Side-chain edits in a minibinder for a Turicibacter protein

Our target is the tetrapyrrole methylase domain-containing protein from Turicibacter.

Target sequence: MEMLKIGVDLRAVFQMNEVCEGTYVKGVLFSFLQQLMKFNHQIIEIFIFSADNPSISPMVFESLSVHQLNIDKVIFTGGESLISYLQALEVEVYFSADEFMVAKAQAVGILAGVISNKIPISTLSIAFDHRLFLDQVTYSGLGKWIPLLGYIQQQDKQSLSIELMTTRSYSVDRWIKELFKDAQCKINAVCFIASGKGADLMELYNVHIYFEGEQREPLSPLPNSECILNIDF

Starting minibinder, 83 residues: SLVLRFEFLDDGTSRLLAINEDGKYEPITDSHLYEIAKIFLDIFEGSSDKAKKFIRKVVKDEEQRDKALEFVDELEKELEEER

Computed backbone of the complex, before any changes:
Amino acid sequence: MEMLKIGVDLRAVFQMNEVCEGTYVKGVLFSFLQQLMKFNHQIIEIFIFSADNPSISPMVFESLSVHQLNIDKVIFTGGESLISYLQALEVEVYFSADEFMVAKAQAVGILAGVISNKIPISTLSIAFDHRLFLDQVTYSGLGKWIPLLGYIQQQDKQSLSIELMTTRSYSVDRWIKELFKDAQCKINAVCFIASGKGADLMELYNVHIYFEGEQREPLSPLPNSECILNIDF
Amino acid sequence: SLVLRFEFLDDGTSRLLAINEDGKYEPITDSHLYEIAKIFLDIFEGSSDKAKKFIRKVVKDEEQRDKALEFVDELEKELEEER
């Protein structure tokens, strides 16, 4: 059985600067990871990564236990290349607030998202730049990630908001519609944005996870492409 | 500046919203319509026909729709006269 391997930066799990009663305070993705735990060791495998000194390990595991997030795979890189660890463990999806590390992961084919510093209240907003889905898509994790999001939506429609971000210049392949339809993953909104950086988008749009696309502009419509707003999802 | 959000609702309907300076979504208003016309002309690479077709699909209110369509014509005419 092929499992989806997911890597998460420790700083997405906990607010590492905040300690309450001897444990770390919950971070941006904590509640989302709790939702994922029912799939852990079944259809997904979750790894936590930290560049911090391994001496924090006792408090990290205590915090996981106290908050009842029983992730048992925590990797301390010791300042060594994160990308080498991600590749060796065959991680297919990666989340971090470090835009530089996210870009590096994407450069080697890992589906990687930038996380915000905003704690979600009730709905986790996940946004995809439509250019991520250009005909040069090489992310092996997409075929497992999108159906996982669909499963979560089926359990609680209000837990996720799945959004597409598009620039003023558009052209989108029909296969994006087919990918989400086949995965039974509903797209909740399309946002028209100016060309910009993912961090600016996250602050403006209240997005918690942003999968940035390539910076190139669409050339011309492919034969089967159409305006994203004409596509029913 | 103006950022548009097109939502697909559970009942099979959809709506067009704008985002304000506080990051909150609000219904489009008459004051947005000129900028909406500019944005859709840009999205469709200056094609007035495509922009209008799209405006007819997504702007539900007839008065707002007609005004946005008029702005597309005005913007197209201004560009032609400057050339």

All the structures and binding effects here are computed estimates, and it would take experiments to confirm them.

1. We begin with F6L, in the binder's first strand. F6 makes a backbone hydrogen bond with target V190 and rests against target L229. Judged against the starting design, this variant's predicted hold on the target is firmer. L6 keeps the hydrogen bond and gives up L229, while binder Y25 picks up target Y205 and binder I43 picks up target S169. Perhaps the smaller side chain lets the binder settle differently. F6L is carried forward as the running best.

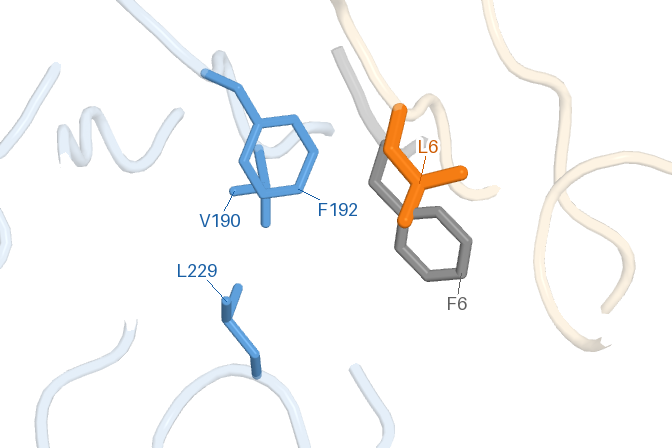
F6L with target V190, F192 and L229, showing the old side chain in gray, the new one in orange and target residues in blue. Here and below, any dashes link polar atoms that lie close in one sampled model; the discussion ignores those that don't recur across predictions.

2. Next door is R5L. Binder R5 forms a salt bridge with target E163 and lies across target A189 and C191. We expect this edit to weaken the complex. Leucine keeps both nonpolar contacts and adds target Y205, but it cannot pair with a carboxylate. The salt bridge seems to be worth more than the extra packing, and R5 stays.

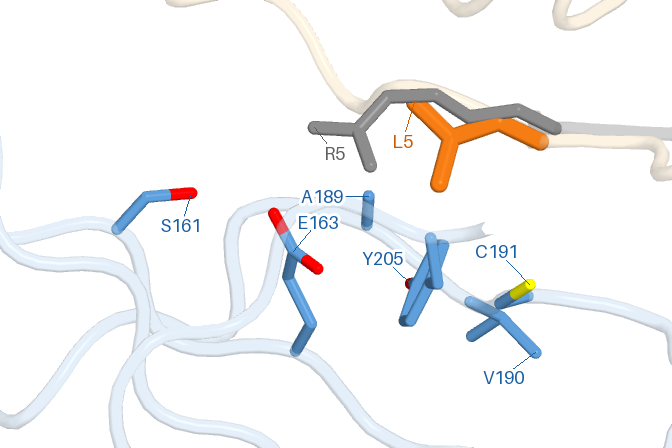
R5L with target E163, A189, C191 and Y205.

3. Now take L6M+K57R. Binder L6 bonds to the backbone of target V190, and K57, in the second helix, pairs with target D232. Under these edits, predicted binding is worse. Both interactions survive, although binder I43 and F44 lose target S169 and new packing appears elsewhere. The contacts offer no clear explanation, and we cannot separate the edits. Neither is kept.

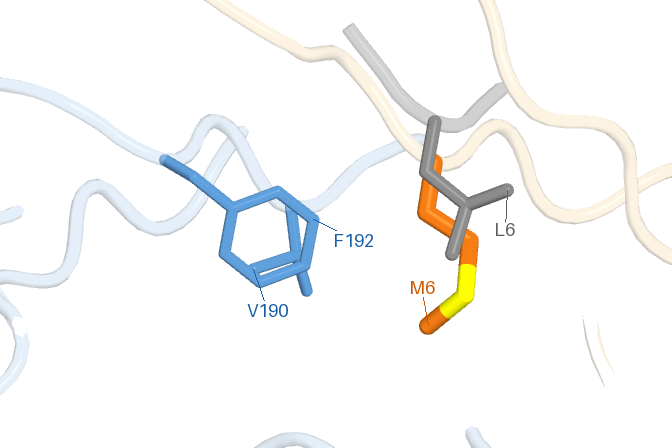
L6M with target V190 and F192.

4. Y25P changes a tyrosine in the binder's third strand that leans on target Y205. Compared with the running best, the modelled hold is neither firmer nor looser. Proline has no lasting target contact, and the binder's first helix trades partners, with I39 gaining target Y170 and F192. The contact between Y25 and the target looks dispensable, or else is compensated. The running best stands.

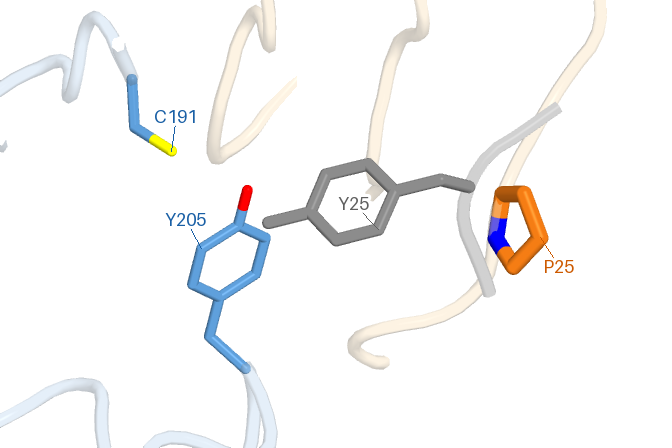
Y25P with target C191 and Y205.

5. Consider F8S+G23T. In the binder's first strand, F8 hydrogen-bonds through its backbone to target K186 and N188, and nestles against target N188, A189, V190 and F233. G23, in the third strand, only grazes target L204. The pair is expected to weaken the complex greatly. No reliable bound arrangement emerges, so we have no new contacts to read. Swapping a well-packed ring for a small polar group is the likely cause, though G23T may contribute. Both are dropped.

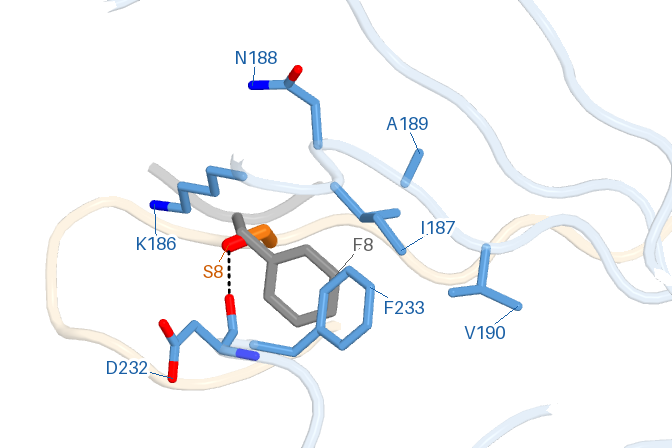
F8S with target K186, N188, A189, V190 and F233.

6. We turn to F40E+D66K. Binder F40, in the first helix, sits against target F192, while D66, in the third, has no regular target partner. With these edits, computed binding is better. E40 forms a salt bridge with target R168, and binder L6 and F8 gain target I231. K66 makes no steady contact, which points toward the new charge pair as the reason, but neither edit is tested alone. Both join the running best.

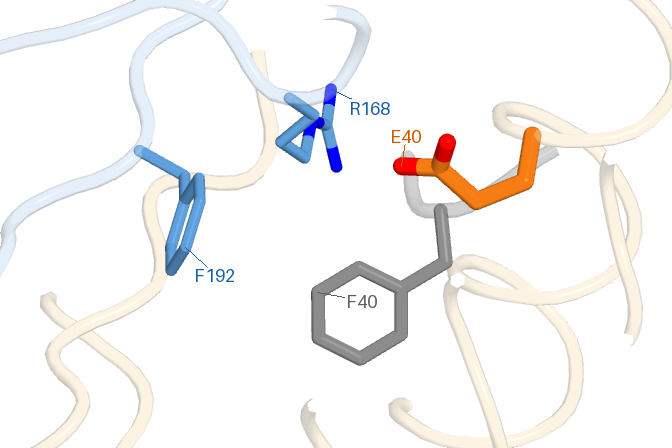
F40E with target R168 and F192.

7. E45D shortens a binder loop residue that just brushes target N224. Set beside the running best, the predicted hold is about the same. D45 has no persistent contact, and binder K57 lets go of target I231 and D232. Position 45 seems too peripheral for the length of its acid to matter. We keep E45.

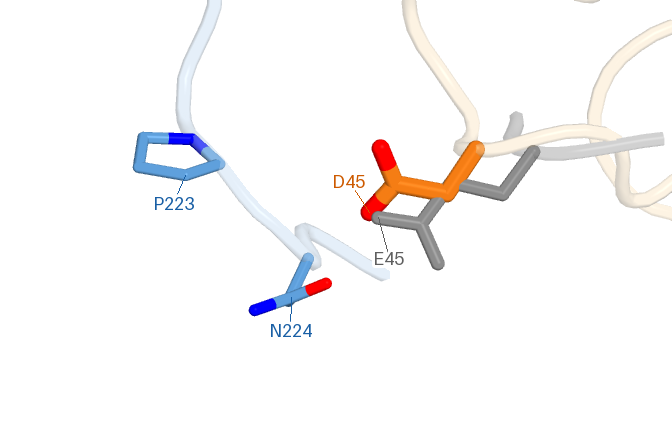
E45D with target P223 and N224.

8. K57G removes a side chain in the binder's second helix that lies along target L229 and I231 and pairs with target D232. This edit is expected to leave the strength of the complex essentially unchanged. Glycine loses all of those contacts, so they apparently add little overall. A salt bridge may barely repay the cost of pulling its charges out of water. The edit is not carried forward.

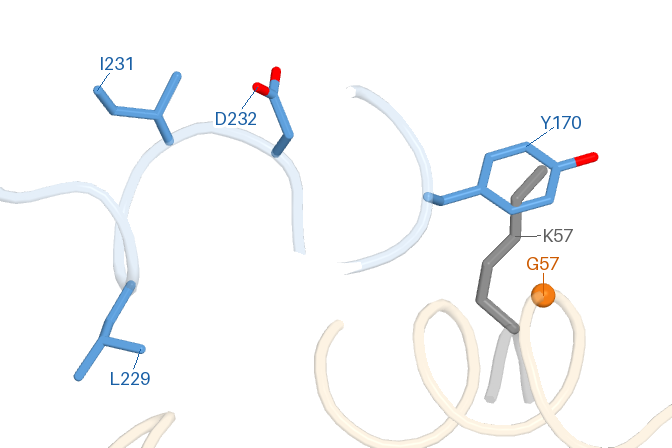
K57G with target Y170, L229, I231 and D232.

9. Next comes I39E+K57E. Binder I39, in the first helix, touches target R168, and binder K57 meets target L229, I231 and D232. Under this pair, modelled binding is better. E39 joins E40 in forming a salt bridge with target R168, while E57 retains only target L229. Another acid beside that arginine is a plausible reason, though the charge reversal at 57 may also count. Both edits enter the running best.

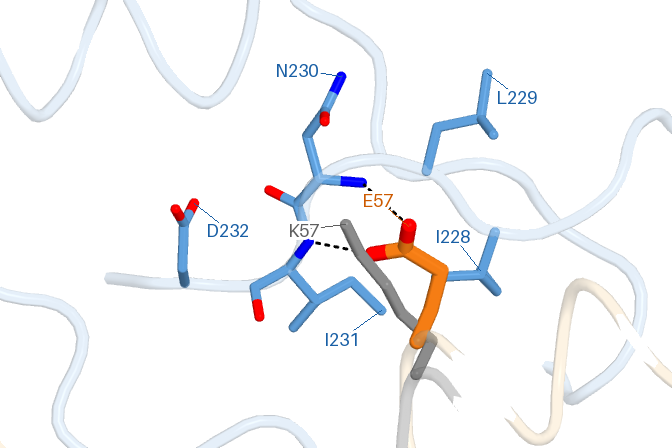
K57E with target L229, I231 and D232.

10. E57F replaces that glutamate in the second helix, whose one target contact is L229. Judged against the running best, the variant's predicted hold is looser. Phenylalanine touches target I228 as well as L229, while binder F44 loses target S169. The bulky ring may disturb neighboring packing, so an added contact need not be a gain. E57 stays.

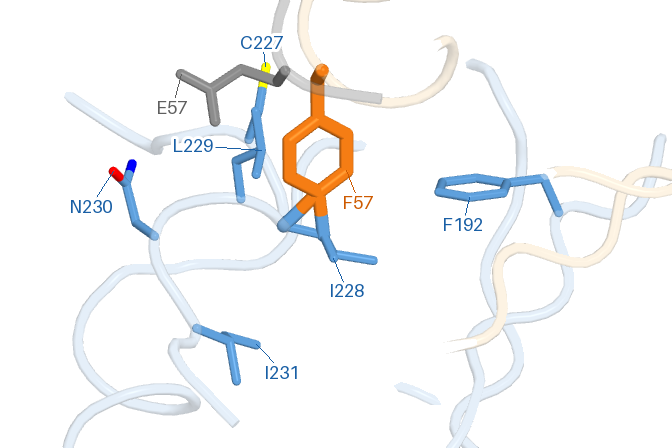
E57F with target C227, I228, L229 and I231.

11. Back in the binder's first strand, V3K replaces a valine resting on target I193 and Y205. We expect the complex to be about as strong as before. K3 keeps I193 and loses Y205, and binder I19 gains target C191. Lysine's hydrocarbon stem probably stands in for part of the valine. The running best keeps V3.

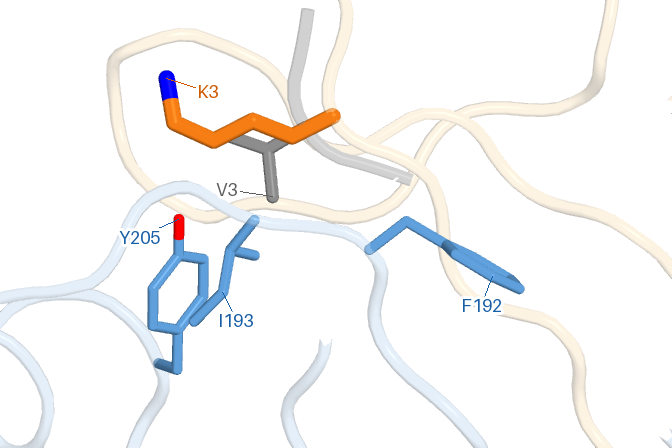
V3K with target F192, I193 and Y205.

12. F54E+V58I alters the binder's second helix, where F54 contacts target R168 and F192, and V58 also meets F192. With this pair, predicted binding is worse. I58 still reaches F192, but E54 only skims target R168, S169 and Y170. The likely cost is aromatic packing lost with no salt bridge in return, although V58I could share the blame. Neither is kept.

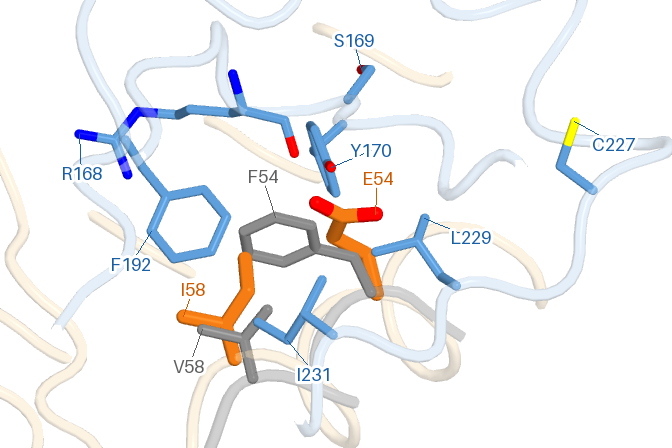
F54E+V58I with target R168, S169, Y170 and F192.

13. Now we have V3T+R5I, in the first strand. Binder V3 touches target I193 and Y205, and binder R5 pairs with target E163 while covering A189 and C191. Relative to the running best, the computed hold is far looser. The binder cannot be placed with confidence, so any reason is tentative. Isoleucine, like leucine earlier, cannot make the salt bridge, and its branched shape or the polar threonine may add to the cost. We set both aside.

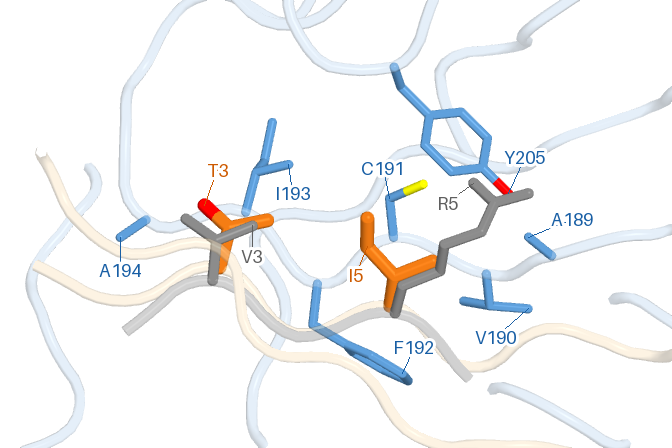
V3T+R5I with target A189, C191, I193 and Y205.

14. In E45S+F54E, the binder's loop residue E45 currently has no steady partner, while F54 lies against target R168 and F192. These edits are expected to weaken the complex severely, and the bound structure is too uncertain to give contacts. Both variants containing F54E fall behind, which suggests that the ring matters, but the edit never appears alone, and the larger drop here is unexplained. The running best is unchanged.

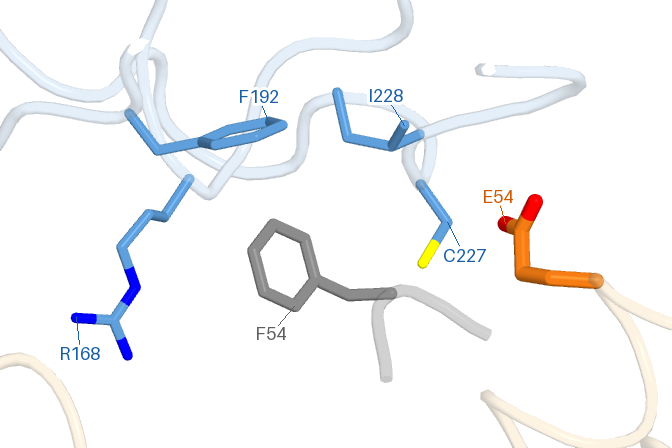
F54E, with the variant laid onto the earlier design's pose, beside target R168, F192, C227 and I228.

15. R5L+F8I changes two residues of the binder's first strand: R5, the partner of target E163, and F8, which packs along target N188 to V190 and against I231 and F233. Under these edits, modelled binding is worse. L5 loses the salt bridge. I8 keeps the backbone bond to target N188 but loses the one to K186, and packs only against I187 and N188. R5L already costs something by itself, so the share owed to the missing ring is uncertain. Neither edit is kept.

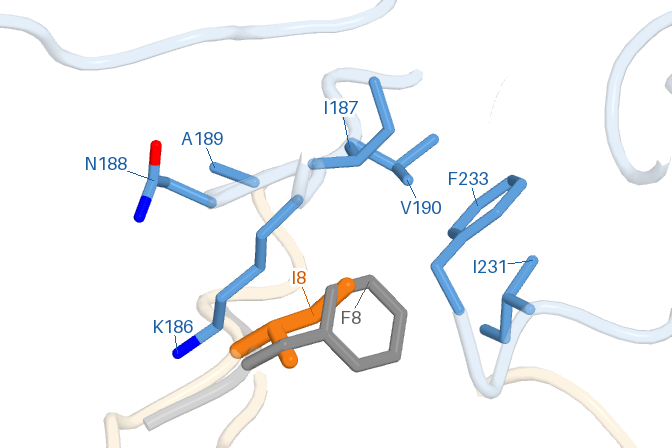
F8I with target K186, I187, N188, V190, I231 and F233.

The best design overall is therefore variant 9, carrying F6L+I39E+F40E+K57E+D66K. It is predicted to bind far better than the start, with a confidently modelled interface.

Final sequence: SLVLRLEFLDDGTSRLLAINEDGKYEPITDSHLYEIAKEELDIFEGSSDKAKKFIREVVKDEEQRKKALEFVDELEKELEEER

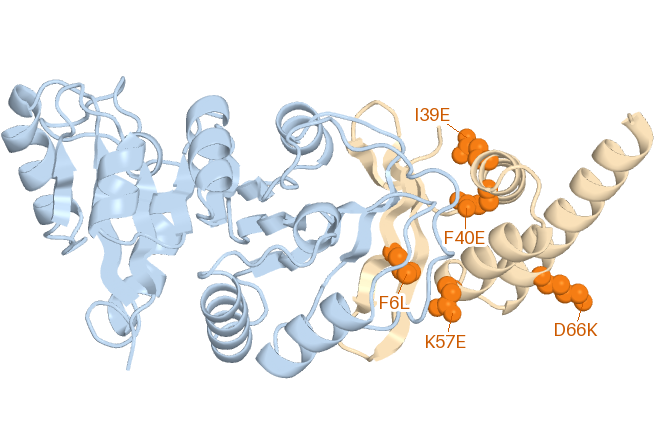
The whole final complex, with the target in pale blue, the binder in pale orange and the side chains that differ from the start as orange spheres.

So what does this target want? The predictions favor a binder strand that pairs, backbone to backbone, with target N188, V190 and F192. Along that binder strand they favor arginine at 5 for target E163, leucine over phenylalanine at 6, and probably an aromatic ring at 8 to reach target V190, I231 and F233.

On the binder's helices, they favor acids at 39 and 40 facing target R168, with phenylalanine at 54 against target R168 and F192, although this evidence comes from paired edits. Binder positions 3, 25 and 45 tolerate the single edits tried, and 57 can do without its salt bridge to target D232. The things to avoid, by these predictions, are a nonpolar replacement for binder R5, a bulky ring at 57, and probably the loss of the rings at 8 and 54.